Reading the interface between a minibinder and ribosomal protein bS16

A tyrosine stands on a strand at the heart of this binding site, offering a ring to lean on and a hydroxyl for hydrogen bonding. It belongs to our target, small ribosomal subunit protein bS16 from a Hydrogenedentes bacterium, and it shares the site with several arginines and lysines.

The target sequence: MATVIRLKRGGRTHDPYYRIVVMDSRERRQGKELDIIGYYQPKARPEPVTEINVEKLRYWLSIGAIPSDTVRSLMRKKGINKSQLLASQSQAS

The starting design, a helical minibinder of 89 residues: SRARMRAIRAGLLEIVDAIGEILERRDDTSLDDVLDALKQKAATLVIEIEIGEEDLEDEEMLDILEESPEAGDPDVQELKELARKVIAQ

Modelled complex:
Amino acid sequence: MATVIRLKRGGRTHDPYYRIVVMDSRERRQGKELDIIGYYQPKARPEPVTEINVEKLRYWLSIGAIPSDTVRSLMRKKGINKSQLLASQSQAS
Amino acid sequence: SRARMRAIRAGLLEIVDAIGEILERRDDTSLDDVLDALKQKAATLVIEIEIGEEDLEDEEMLDILEESPEAGDPDVQELKELARKVIAQ
Repeated sequence: MATVIRLKRGGRTHDPYYRIVVMDSRERRQGKELDIIGYYQPKARPEPVTEINVEKLRYWLSIGAIPSDTVRSLMRKKGINKSQLLASQSQAS
Repeated sequence: SRARMRAIRAGLLEIVDAIGEILERRDDTSLDDVLDALKQKAATLVIEIEIGEEDLEDEEMLDILEESPEAGDPDVQELKELARKVIAQ
């Protein structure tokens, strides 16, 4: 009964592009995503591109969304720590 | 061995893409859990290589495929062949 954060492929056959999406864990692979919080372009030049909407990530994590192992690796790549992110939510822009 | 890690990363991306194609063309969803798990593990390895971390256990992907009750499935056999080629690099 939890929501999950995972990668969902978009883009074209020769140009992989992944969206970071939030889905209900009870939904099947083809189920509707609840939100799109970022993207990952593994073949971007000169280096892979990862973009994560930190405000959306904080929200979904704060209500118990479970990131997949792949999403956890992307968070680590971006220097995003779950405990630190949730603790810093009081830092308004 | 930067060149080797780049080749392994490229091969893992091919595996992720191959799994996606299999998931898209199959009407039978009986393999979806196994294929999703393999795809996630391969994608995780791609990102770990980007971070510059140590080699991951390539044999672990083969173990998942061989322990699967769908080990005789032609699509699973194709994925095993791709994984062996990546590991052989």

Every structure and every effect on binding here is a computer model's judgment, with nothing measured. Each round mutates the best binder so far, which we call the reference, and is compared with it.

Is A to V at position 43, in the binder's second helix, an upgrade or a downgrade for binding? A predicted upgrade. The alanine only grazes target T70, whereas valine rests against target Y18, Y40 and T70. Its branched, nonpolar side chain probably fills space beside the rings that alanine leaves empty. This variant becomes the reference.

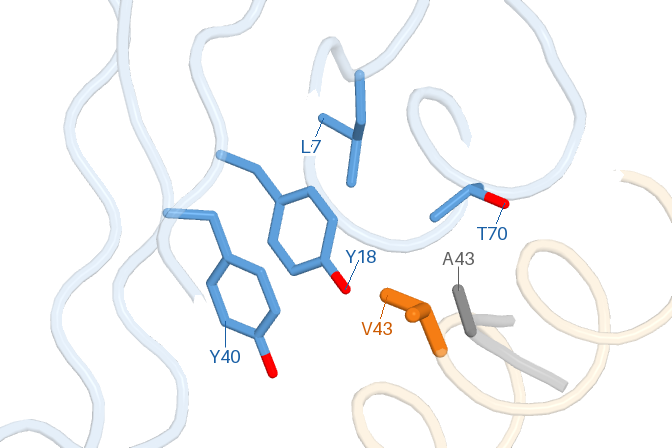
A to V at position 43, with the old side chain gray, the new one orange, and target L7, Y18, Y40 and T70 blue. The close-ups each come from a single predicted structure, whose polar contacts are dashed; some don't hold up in repeat predictions, and the text doesn't count them.

Can you tell me whether K to E at position 39, a turn earlier, gains or loses affinity? It is predicted to gain. Lysine hardly reaches target R9 and Y18. Glutamate lies against both, forming a salt bridge with R9 and a hydrogen bond with Y18, so a negative charge seems to suit this spot. Binder V16 and Q40 also pick up contacts. We keep the mutation.

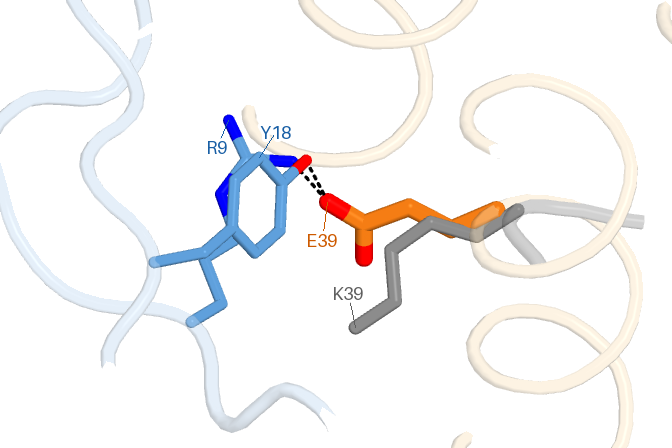
K to E at position 39, beside target R9 and Y18.

Will Q to S at position 40 let the binder engage the target more strongly? No, about as strongly in the model. Serine loses glutamine's hydrogen bond to the backbone of target L7, but the bond from its own backbone to target T70 survives. The longer side chain apparently adds little, and the reference stands.

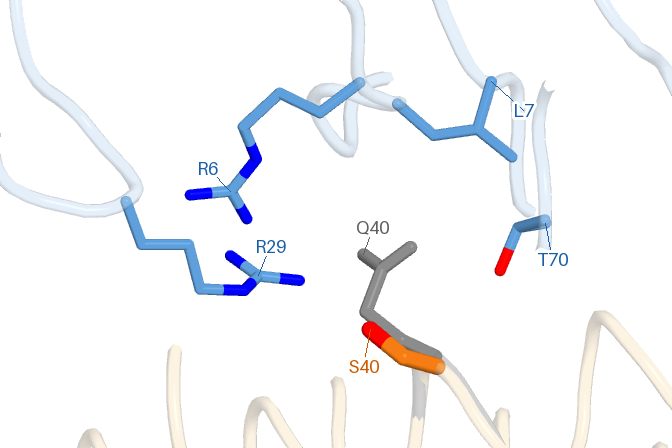
Q to S at position 40, with target R6, L7, R29 and T70.

Is a variant with R to M at position 9 and V to K at position 16, both in the first helix, worth synthesizing for tighter binding? No, it is predicted to bind far worse. Methionine cannot supply the arginine's hydrogen bond to the backbone of target P42. Lysine touches target Y18 but gives up valine's contact with target P16 and its backbone bond to target R9. Binder contacts with target T13 and H14 also disappear. Either mutation could be responsible, and we keep neither.

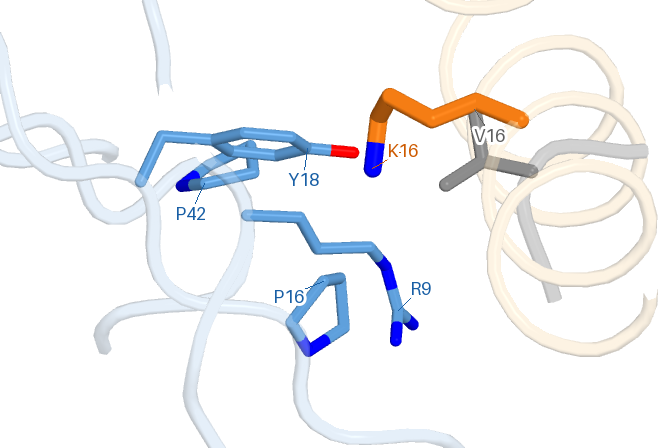
V to K at position 16, with target R9, P16, Y18 and P42.

Take E to Y at position 39 together with I to H at position 51: upgrade or downgrade? A large predicted downgrade, so the reference holds. Tyrosine still lies against target R9 and Y18, but without the salt bridge or hydrogen bond. Further along the second helix, isoleucine touches target R76 and K77, while histidine keeps only K77. Binder V16 and E48 lose contacts too. Removing the charge at 39 plausibly hurts, though this round cannot separate the mutations.

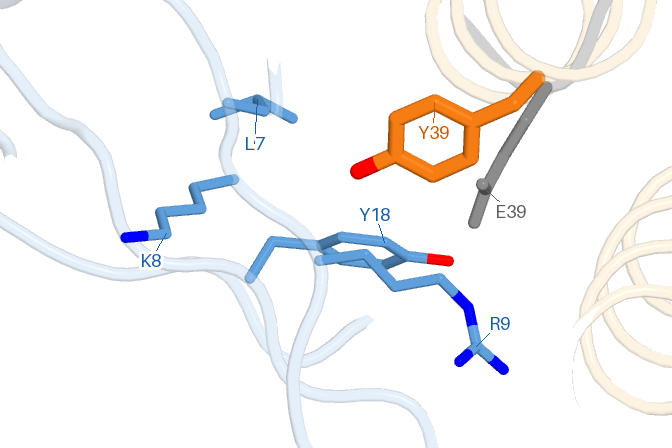
E to Y at position 39, with target L7, K8, R9 and Y18.

Does G to E at position 20, in the first helix, gain or lose affinity? Neither; predicted affinity is about unchanged. Glycine scarcely meets target R9 and T13, while glutamate forms salt bridges with target R9 and R29. Yet binder V16 loses its hold on target R9 and P16, and binder E39 no longer packs against that arginine. The gains and losses may cancel. Glycine stays.

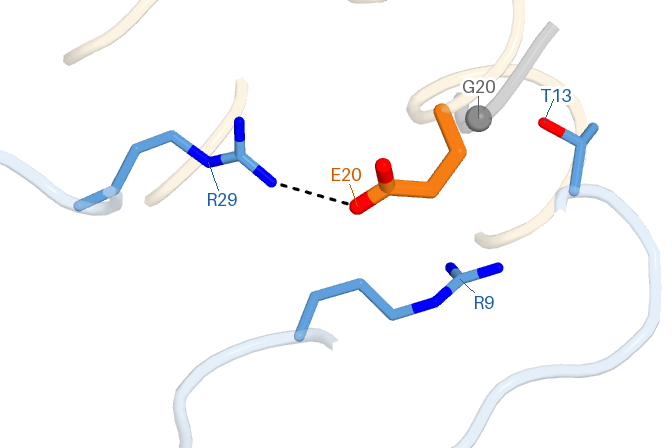
G to E at position 20, with target R9, T13 and R29.

Will A to V at position 42, in the second helix, make the binder engage more strongly? Yes, by prediction, and it joins the reference. Neither residue has a lasting contact with the target, so direct contacts do not explain the gain. Elsewhere, binder L23 settles against target R29, and binder D33 and K41 form salt bridges with target R28 and D69, respectively. Perhaps valine adjusts how the helices sit.

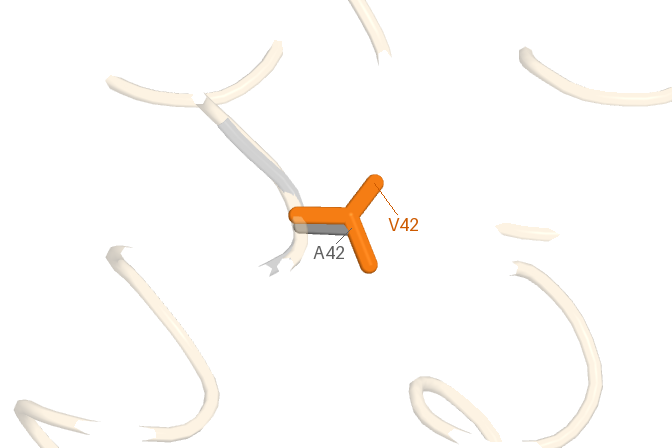
A to V at position 42, with no target residue near enough to draw.

If we want tighter binding, is E to D at position 24 worth making? Probably not; computed binding looks unchanged. Either acid hydrogen-bonds from the first helix to target T13, so the shorter reach seems sufficient. The salt bridge between binder D32 and target R29 drops out at no evident cost. We stay with the reference.

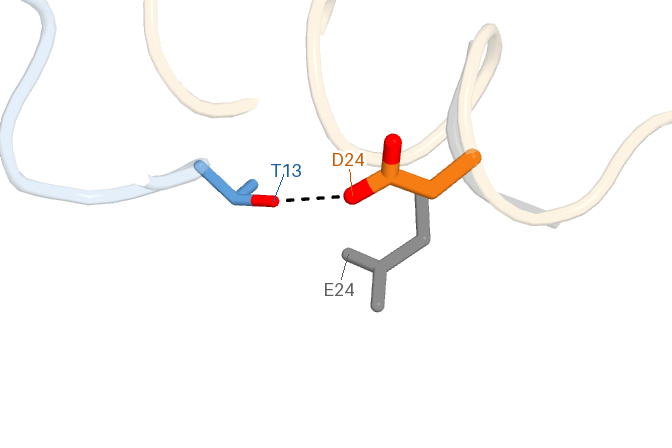
E to D at position 24, beside target T13.

Is I to F at position 47, in the second helix, a step up or down? A step down in predicted binding. Both side chains nestle against target Y40, S73 and L74. With phenylalanine, however, binder Q40 and V43 lose contacts with target T70, and binder E50 loses its salt bridge to target K77. The ring may be bulky enough to displace its neighbours. Isoleucine remains.

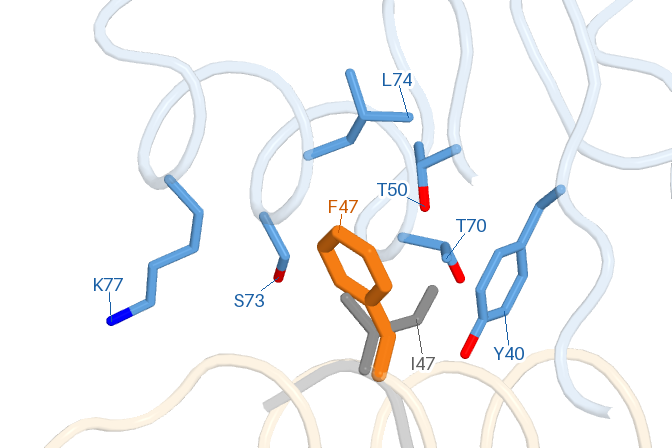
I to F at position 47, with target Y40, T70, S73, L74 and K77.

Would you say E to F at position 67, in the third helix, gains or loses affinity? Neither, the model says. The mutation removes a negative charge near target D69, which might sound helpful, but phenylalanine finds no stable partner and binder K41 loses its salt bridge to that same aspartate. One effect may offset the other, and the reference is unchanged.

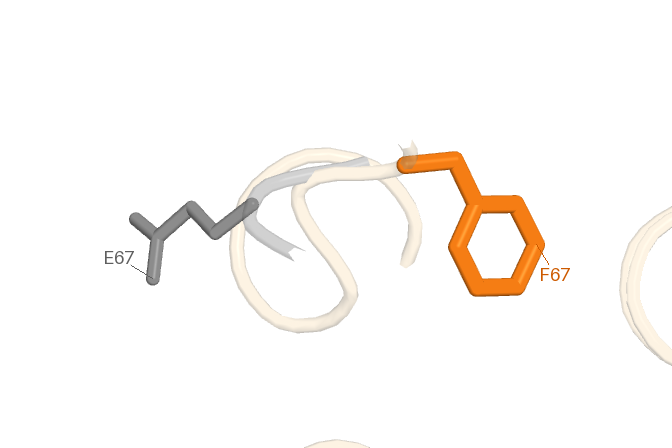
E to F at position 67, with the old binder laid onto the new pose and no target residue near enough to draw.

Will T to N at position 44 strengthen the second helix's grip? No, it is expected to hold about as strongly. Threonine hydrogen-bonds to target T70; asparagine leans on T70 and bonds to target S73 instead, while binder V43 slips off T70. That particular threonine bond looks dispensable, but we have no gain to carry forward.

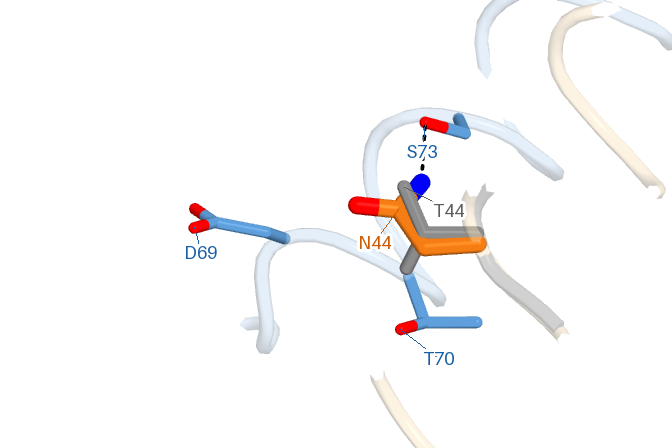
T to N at position 44, with target D69, T70 and S73.

Is L to R at position 23, combined with T to P at position 29, worth synthesizing? Likely so: predicted binding improves, and both enter the reference. The contacts do not tell us why. Arginine, in the first helix, lies against target R29 as leucine does, but brings positive charge close to target R9 and R29. Binder position 29 has no lasting target contact either way, and binder D33 and Q40 lose their bonds to target R28 and L7. Proline might steady the start of the second helix, but neither mutation can be credited alone.

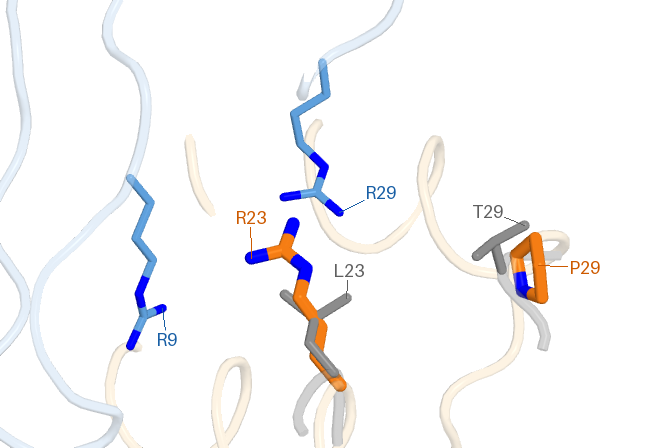
L to R at position 23 and T to P at position 29, with target R9 and R29.

Can you tell me whether E to F at position 50, in the second helix, raises or lowers affinity? Predicted affinity falls sharply. Glutamate rests against target Y40 and P48, hydrogen-bonds to Y40 and pairs with the charge of target K77. With phenylalanine, the model cannot place the binder reliably, so we have no new contacts to read. Presumably a nonpolar ring cannot replace those polar bonds. Glutamate stays.

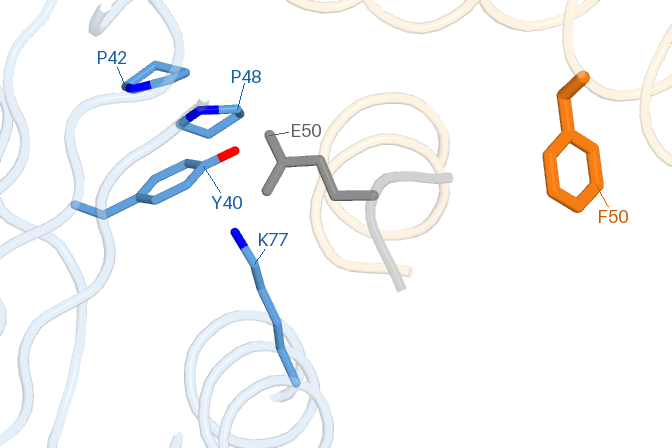
E to F at position 50, with the variant laid onto the earlier design's pose beside target Y40, P42, P48 and K77.

What about I to M at position 51: upgrade or downgrade? Neither; a predicted sideways move. Both residues lie against target R76 and K77, whose long carbon stems can probably accommodate either nonpolar shape. The reference keeps isoleucine.

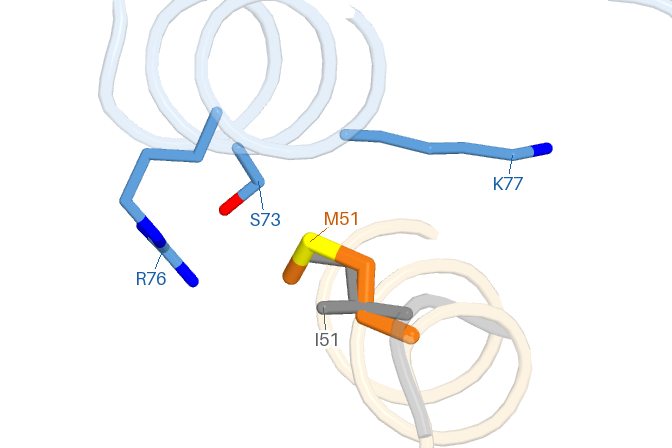
I to M at position 51, with target S73, R76 and K77.

Will V to A at position 16, together with E to W at position 48, let the binder engage more strongly? No, less strongly by prediction. Alanine retains the backbone bond to target R9 but no longer reaches target P16. Tryptophan, in the second helix, retains a hydrogen bond to target S73 but lacks the charge for glutamate's salt bridge with target R76. Either loss could matter, and both mutations are set aside.

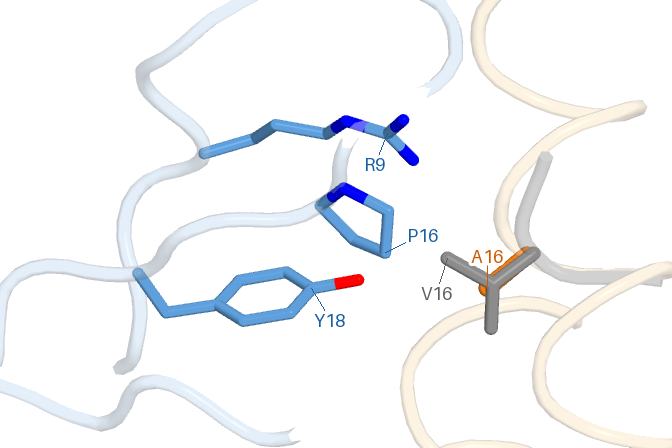
V to A at position 16, with target R9, P16 and Y18.

Is T to G at position 44 worth making for tighter binding? Probably not; modelled binding is about the same. Glycine gives up the hydrogen bond to target T70 and merely brushes T70 and S73. Together with the asparagine round, this suggests that the side chain here contributes little. The reference stands.

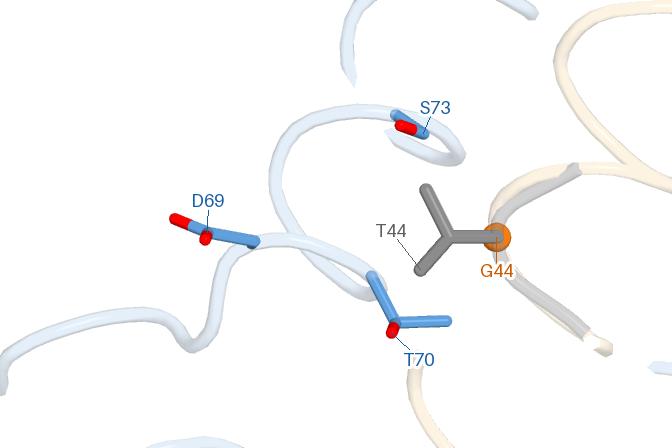
T to G at position 44, with target D69, T70 and S73.

Is E to D at position 48 an upgrade or a downgrade? Neither, according to the prediction. Aspartate preserves the hydrogen bond to target S73 and the salt bridge with target R76, so either acid appears to serve. Binder E53 also pairs with R76, without evident benefit, and glutamate remains.

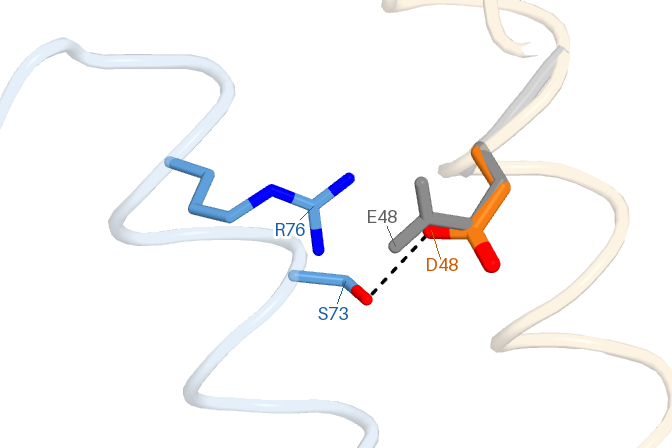
E to D at position 48, beside target S73 and R76.

The best design overall therefore carries L to R at position 23, T to P at position 29, K to E at position 39, and A to V at positions 42 and 43. It is predicted to bind far better than the starting design, with a confidently modelled interface.

Its sequence: SRARMRAIRAGLLEIVDAIGEIRERRDDPSLDDVLDALEQKVVTLVIEIEIGEEDLEDEEMLDILEESPEAGDPDVQELKELARKVIAQ

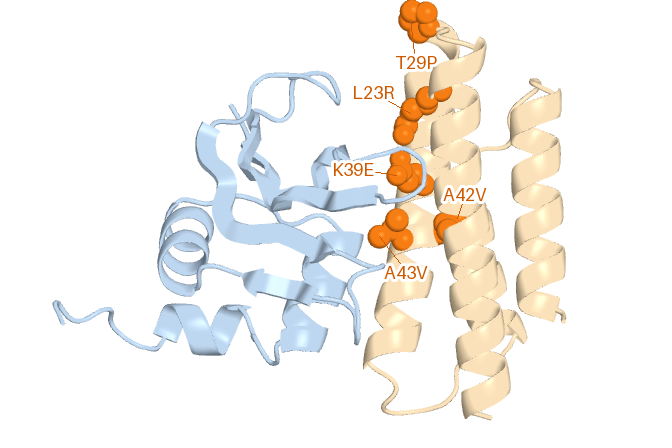
The whole final complex, with the target pale blue, the binder pale orange and the side chains that differ from the start as orange spheres.

So what does this target want? The predictions favor a second helix with a compact nonpolar centre and acids on either side. Binder V43 and I47 cover the surface around target Y40. Binder E39 meets target R9 and Y18, binder E50 meets target Y40 and K77, and either acid at position 48 pairs with target R76. Position 51 accepts isoleucine or methionine. Valine at 42 and the pairing of R23 with P29 in the binder are also favored, for less certain reasons, while positions 20, 24, 40, 44 and 67 tolerate the substitutions tried.

The predictions argue against phenylalanine at 47 and especially at 50. More tentatively, since the evidence comes from paired mutations, they favor preserving binder R9 and V16 in the first helix and avoiding aromatic side chains at 39, 48 and 51. They also caution against adding a salt bridge for its own sake, since a new one that displaces existing contacts may bring no predicted gain.